Target, exonuclease subunit V beta (RecB) from Actinomycetes, possibly a single domain of it: MRDRLRELDFEMPLAGGDLRGRSPDVSLADVGELLASHLPGDDPLSPYADRLGSAGLGDQPLRGYLAGSIDVVLRLPGQRYLVVDYKTNHLGDTAADYGFERLTEAMLHSDYPLQALLYVVVLHRFLRWRQRDYAPARHLGGVLYLFVRGMCGAATPVTAGHPAGVFTWNPPTALVVALSDLLDRGRLQS

Starting design, an 85-residue minibinder: SKFLNEYPEIAKAAAKKSLKRLAKAPGIKSEEDVEKIVEEVVRKVVKDYEEEHGGVVIEEDFVKAVIDSHTAVFWNKFKDPFLSQ

Here is the predicted structure of the unmutated complex.
């Protein structure tokens, strides 16, 4: 129990810290509002807020998306923690099909940005409890989504600093904290 | 590009195992430190796969591409963990 920090490089459930029992009334639309208020307009995932507020999704409870687990957390120098996830999605037959714009579109049309945000929130809540001198801006390194079919060694195209197959997102710490706080309050009947 | 679609699960398994090794490694200080771990993991994953699937030989060009790509990505994060890109 007290030694969970030594095993941080292993799998971590999204329901860690009993999060599932504390979020029965949080909806995807609630998360969408937090995205809209915290993501700058030039964040590649800023359009995702509209998807979470859309008909058919917005009323869904967030708790239905807490069933997975973080596969890998990487501890970087300076005690900065990076969530890494691997995707075998087939977006096309060439590395060019995995350029940043194509990866961004794949992210926006999937559950992956919600998954990524939840990964960082779970990690935030774990570190808040277990990391000495925890500071979100220092210790949270965001997510790295690797679309492995686009990664072809020395031949991997790089466009404006973005290698094919590599999607990096560092959600603003204010967004992570706001969602974590929303989950802590849980909606009791108003 | 042909390599990208033949064995995606090998690349994924090698990356996951490499990251678990890197997370436990003391004193990663250079791209060569990352490459040594990644290469060892990738070659073991490939060898295990070939033994399980008799008659399959994974081409060296695929092995090198997996090593090079994962090494570059992981080293970029180790060398500057506070940059957003």
């Amino acid at each position: 129990m007290r030694d969970r920090l030594r095993e941080l490089d292993f799998e971590m459930p999204l329901a860690g810290g009993d999060l599932r029992g504390r979020s029965p009334d949080v909806s995807l639309a609630d998360v969408g509002e937090l995205l809209a208020s915290h993501l700058p307009g030039d964040d590649p995932l800023s359009p995702y807020a509209d998807r979470l507020g859309s008909a058919g999704l917005g009323d869904q409870p967030l708790r239905g998306y807490l069933a997975g687990s973080i596969d890998v957390v990487l501890r970087l120098p300076g005690q900065r923690y990076l969530v890494v996830d691997y995707k075998t999605n087939h977006l096309g037959d060439t590395a060019a099909d995995y350029g940043f714009e194509r990866l961004t579109e794949a992210m926006l049309h999937s559950d992956y940005p919600l998954q990524a945000l939840l990964y960082v929130v779970v990690l935030h809540r774990f570190l808040r409890w277990r990391q000495r001198d925890y500071a979100p801006a220092r210790h949270l390194g965001g997510v790295l989504y690797l679309f492995v079919r686009g990664m072809c060694g020395a031949a991997t195209p790089v466009t404006a600093g973005h290698p094919a197959g590599v999607f990096t997102w560092n959600p603003p710490t204010a967004l992570v904290v706001a969602l974590s706080d929303l989950l802590d309050r849980g909606r009791l009947q108003s | 590009s042909k390599f990208l679609n033949e064995y995606p699960e090998i690349a994924k398994a090698a990356a996951k195992k490499s990251l678990k090794r890197l997370a436990k490694a003391p004193g990663i200080k250079s791209e060569e430190d990352v490459e040594k771990i990644v290469e060892e993991v990738v070659r073991k994953v490939v060898k295990d796969y070939e033994e399980e699937h008799g008659g399959v030989v994974i081409e060296e060009d695929f092995v090198k591409a997996v090593i090079d790509s994962h090494t570059a990505v992981f080293w970029n994060k180790f060398k500057d963990p506070f940059l957003s890109q």

The site combines hydrophobic strand residues (the target's L74, L76, V84, Y86, L144 and L146), a helix bearing V148 and R149, and surrounding loops, including M151 to T156. The binder meets it mainly with helices 2 and 4. All structures and binding effects here are model predictions, not experimental findings. Each mutant is built on and compared with the incumbent, the best design so far.

Binder N76, in helix 4, has no steady contact with the target. Does N76H send predicted binding up, down or leave it flat?

Result: Down, and by a lot. H76 makes no steady contact either, so the contacts don't explain the loss.

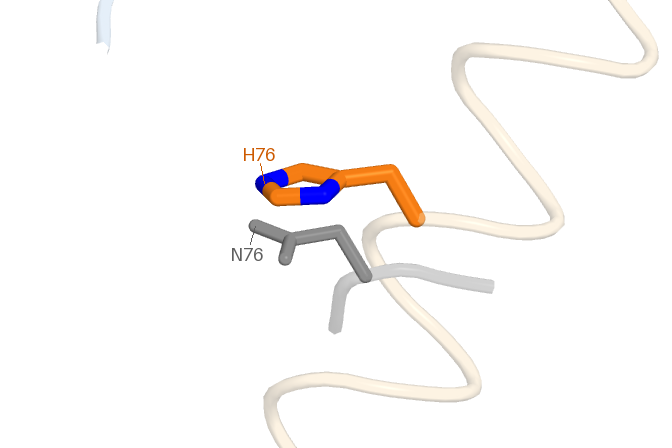
N76H, with the old side chain gray and the new one orange; target residues, blue in these close-ups, are too distant to appear here. Dashes in these pictures mark polar contacts in a single prediction; the description keeps to bonds found in a majority of the models.

Binder P8, in helix 2, rests on the target's T88 and R149. S69, in helix 4, touches target M151 and hydrogen bonds to the backbone of C152 and G153. Where does P8Q with S69E land relative to the incumbent?

Result: Far below it in predicted binding, with no reliable pose. Glutamate may be too long for a spot so near the target's backbone, but either mutation could be responsible.

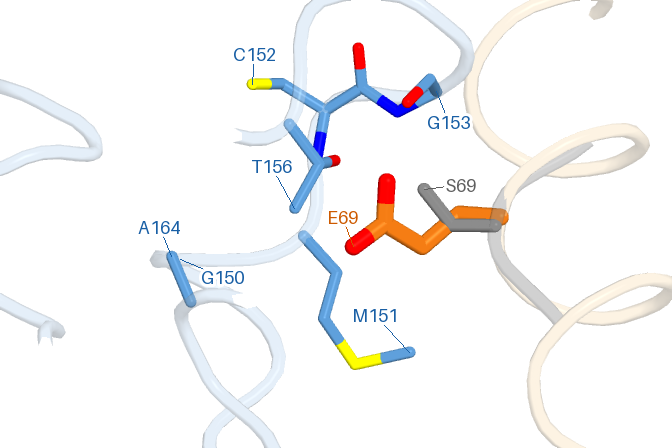
S69E overlaid on the incumbent's pose, with target G150, M151, C152, G153, T156 and A164.

Binder A15, in helix 2, sits against the target's Y86. Does A15V reduce predicted affinity?

Result: Yes, sharply, and the complex can no longer be modelled with confidence. Valine adds just two methyl groups, which suggests there is very little room beside the tyrosine.

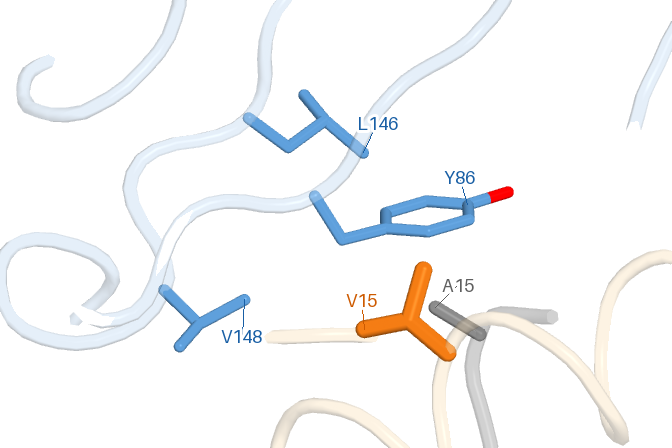
A15V with target Y86, L146 and V148.

Binder V73, in helix 4, only grazes the target's L144, L146, M151 and V166. Is it true that V73R is expected to bind more poorly than the incumbent?

Result: Yes, much more poorly, and its placement is uncertain. These neighbors are nonpolar, so a long, charged side chain probably has nothing to compensate it for being buried.

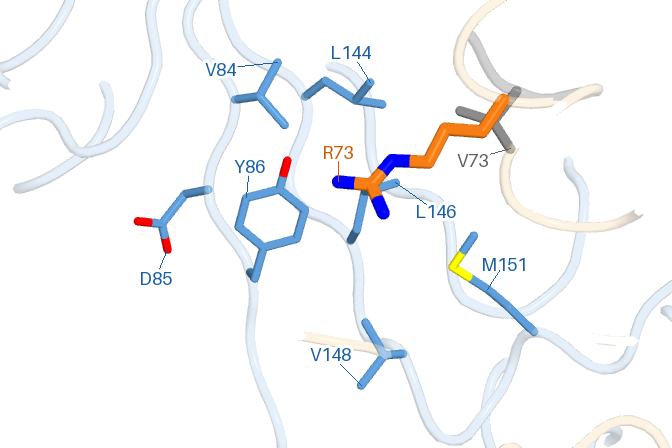
V73R overlaid on the incumbent's pose, with target V84, D85, Y86, L144, L146, V148 and M151.

Back to the binder's A15, against target Y86. Would A15W be predicted to bind better or worse?

Result: Far worse, with no dependable pose. Aromatic rings can stack, but tryptophan likely needs space that even valine could not find.

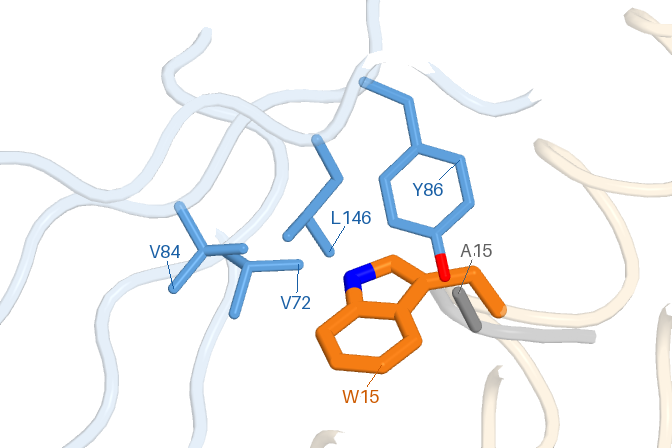
A15W with target V72, V84, Y86 and L146.

Binder A11, in helix 2, touches target V148, while the loop residue P26 has no steady partner. True or false: A11L with P26E would cost some predicted binding.

Result: False; it gains, and this mutant becomes the incumbent. L11 stays on V148, and E26 forms a salt bridge with target R4. Binder N5 also picks up a hydrogen bond to target D93, though contacts with target M151 and G153 are lost elsewhere. Fuller hydrophobic packing and the new charge pair are both plausible reasons, and neither is tested alone.

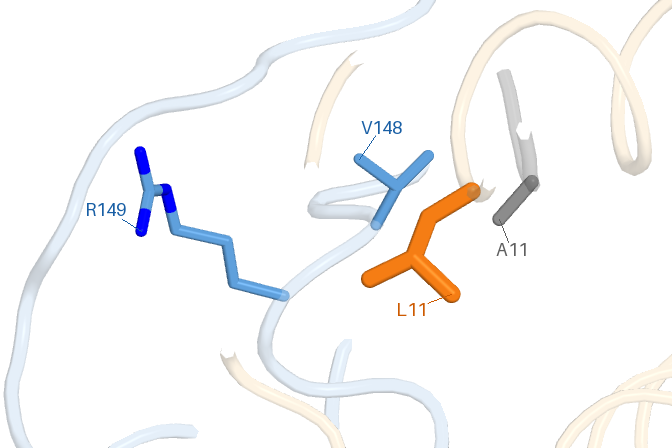
A11L with target V148 and R149.

Binder S69 now lies against target C152 and G153, and P81, late in helix 4, against target P77. Up, down or flat for S69G with P81I?

Result: Up, by prediction, so both mutations carry forward. The backbone of G69 hydrogen bonds to target T156, and I81 keeps the contact with P77. Binder L11 reaches target R149, while binder F78 loses target L76 and L144. Glycine may let the helix settle against the loop, or isoleucine may suit the nonpolar surface better.

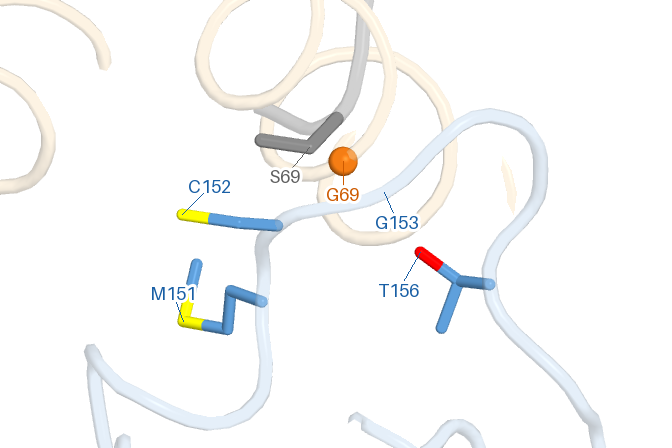
S69G with target M151, C152, G153 and T156.

Binder A65, in helix 4, shares a backbone-to-backbone hydrogen bond with target G153. Where does A65I land?

Result: Far below the incumbent in the predictions, without a trustworthy pose. That bond requires the two chains to come close, and a branched side chain probably holds them apart.

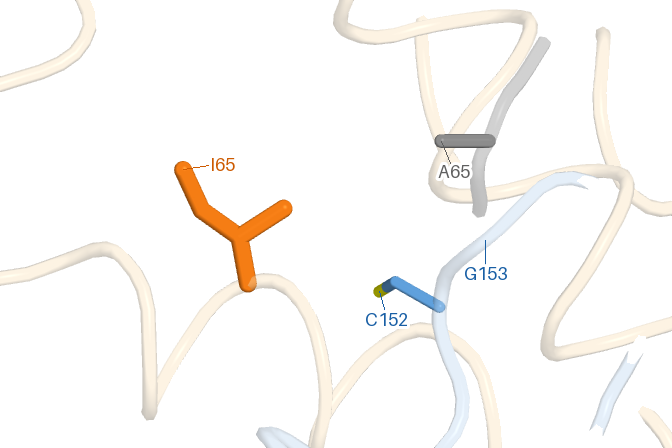
A65I overlaid on the incumbent's pose, with target C152 and G153.

Binder K16, in helix 2, forms a salt bridge with target D71 and leans on Y86. G69 has its backbone bond to target T156. Does K16I with G69I reduce predicted affinity?

Result: Yes, greatly. I16 keeps Y86 but cannot make the salt bridge, and I69 trades the hydrogen bond for contact with target M151 and C152. Binder H70 and F74 come away from target M151 and L146, respectively. The lost charge pair, crowding at the loop, or both may be to blame.

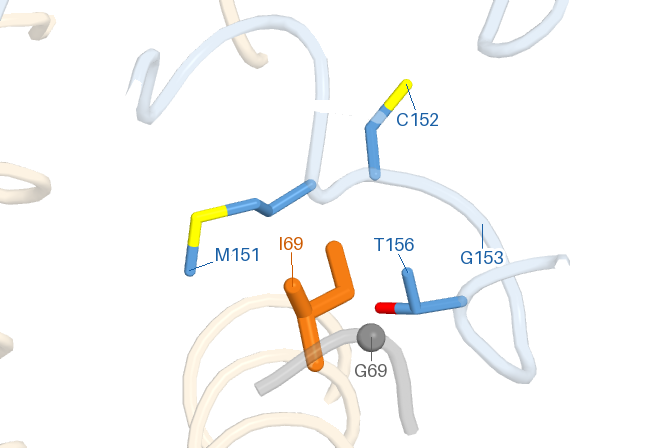
G69I with target M151, C152, G153 and T156.

Binder P8 still rests on target T88 and R149. Is P8Y expected to bind more poorly than the incumbent?

Result: Yes, it is. Y8 touches the same residues, but binder N5 loses its contacts with target H90, D93 and R149. The larger ring may displace neighboring helix 1, and proline may also help define the start of helix 2.

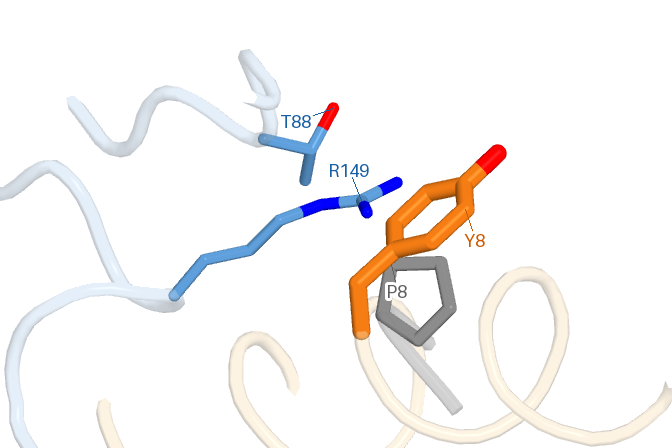
P8Y with target T88 and R149.

Binder K2, in helix 1, only brushes target D93. Would K2E be predicted to bind better or worse?

Result: Neither; it is about the same, and the incumbent stays. E2 has no steady contact, and the lysine was probably too loosely engaged for its charge to matter.

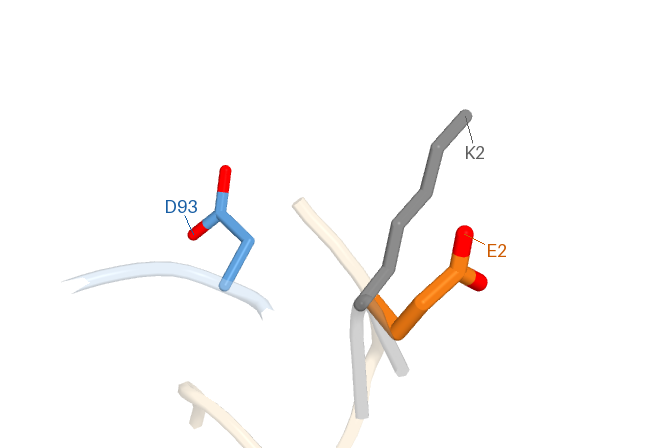
K2E with target D93.

Binder A72, in helix 4, is just within reach of target T156. True or false: A72S would cost some predicted binding.

Result: False; it gains, giving a new incumbent. The added hydroxyl hydrogen bonds to T156, likely supplying a polar partner with little extra bulk. Farther off, binder E26 forms a salt bridge with target R2, and binder Q85 bonds to the backbone of target L5.

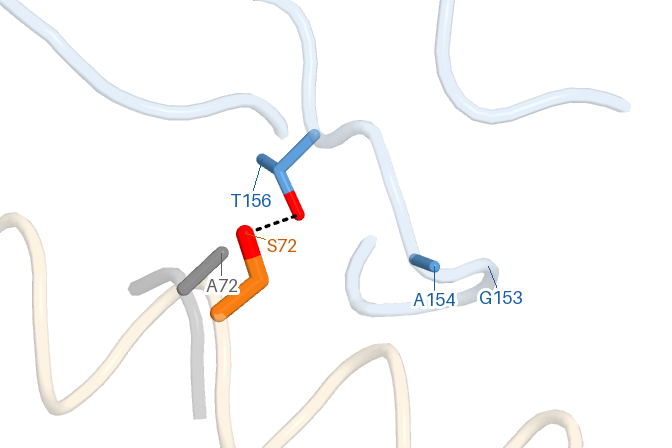
A72S with target G153, A154 and T156.

Binder A23, in helix 2, makes a backbone hydrogen bond to target R4 and touches R6. G69 now only skims the target loop from M151 to T156. Up, down or flat for A23G with G69A?

Result: Down, according to the prediction. G23 bonds to the backbone of target E7 instead, and A69 meets target C152. The hydrogen bonds from binder A65 to target G153 and from Q85 to target L5 disappear. Even a methyl group may crowd position 69, though glycine could also loosen helix 2.

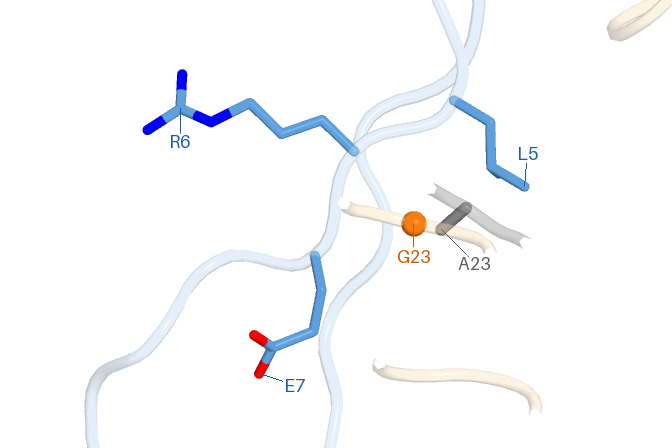
A23G with target L5, R6 and E7.

Binder L4, in helix 1, touches target C152 and bonds through its backbone to R149. K20, in helix 2, forms a salt bridge with target E7. Where does L4A with K20Y land?

Result: On par in predicted binding, so neither mutation is kept. A4 touches R149 and C152, while Y20 has no steady partner. Binder H70 gains a hydrogen bond to the backbone of target M151, and V73 reaches target P163. Either the old side chains contribute little, or gains offset losses.

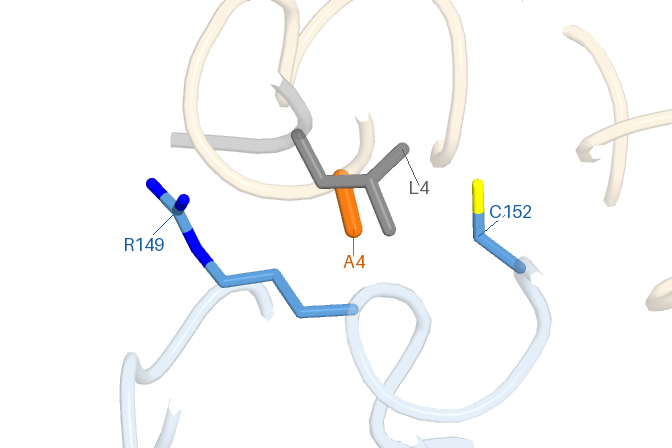
L4A with target R149 and C152.

Binder L19, in helix 2, nestles against target L74 and V84, and V73 now sits on target M151. Does L19F with V73E reduce predicted affinity?

Result: Yes, severely, and no convincing pose emerges. As with arginine, a charge at 73 probably suits its nonpolar surroundings badly, although phenylalanine could also overfill position 19.

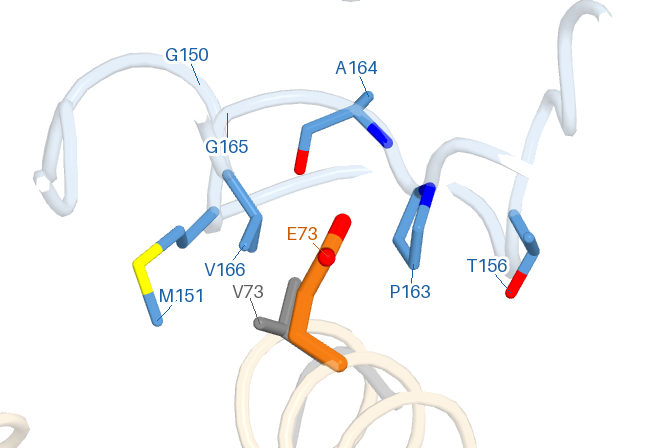
V73E with target G150, M151, T156, P163, A164, G165 and V166.

Binder S1, at the chain's tip, touches target D93, and A15 remains against target Y86. Is S1Y with A15Y expected to bind more poorly than the incumbent?

Result: Yes, far more poorly, with the pose again unresolved. S1Y is never tested alone, but the loss fits the crowding inferred for valine and tryptophan at 15.

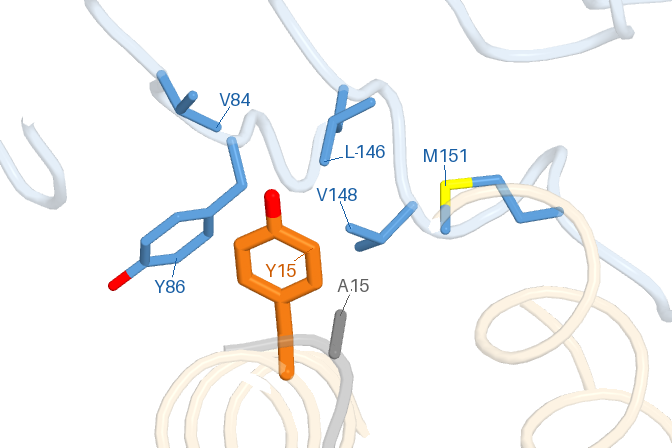
A15Y with target V84, Y86, L146, V148 and M151.

The best design carries A11L, P26E, S69G, A72S and P81I. It is predicted to bind far better than the start, with a confidently modelled interface.

Final design: SKFLNEYPEILKAAAKKSLKRLAKAEGIKSEEDVEKIVEEVVRKVVKDYEEEHGGVVIEEDFVKAVIDGHTSVFWNKFKDIFLSQ

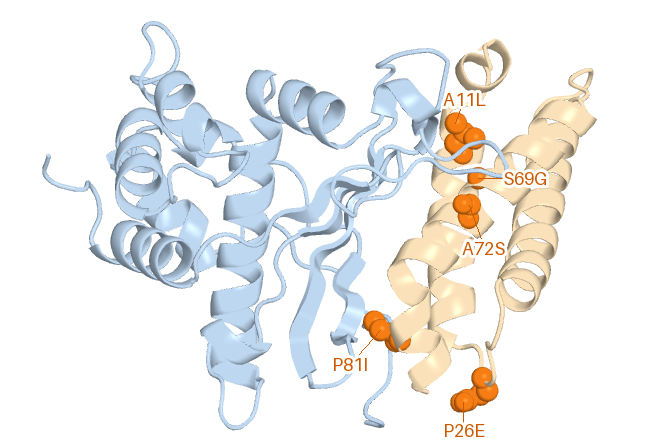
The final complex, with the target pale blue, the binder pale orange and the side chains that differ from the start as orange spheres.

For this target, the predictions favor a hydrophobic center with polar contacts around it. In helix 2, the binder's L11 covers target V148 and R149, and L19 covers L74 and V84. In helix 4, V73, F74, F78 and I81 spread over target M151, L146, L74, L76 and P77.

Small residues are favored where the chains come closest: alanine at binder position 15 against target Y86, alanine at 65 against G153, and probably glycine at 69. Serine at 72, bonding to target T156, is the one improvement traced to a single mutation. Around the edge, the favored design keeps P8, with N5 bonding to target H90 and D93, and pairs K16 with target D71 and E26 with target R2.

The predictions argue against added bulk at binder positions 8, 15, 65 and probably 69, against charge at 73, and against histidine at 76, for reasons the contacts leave open. Position 2 appears tolerant, as do 4 and 20 when changed together.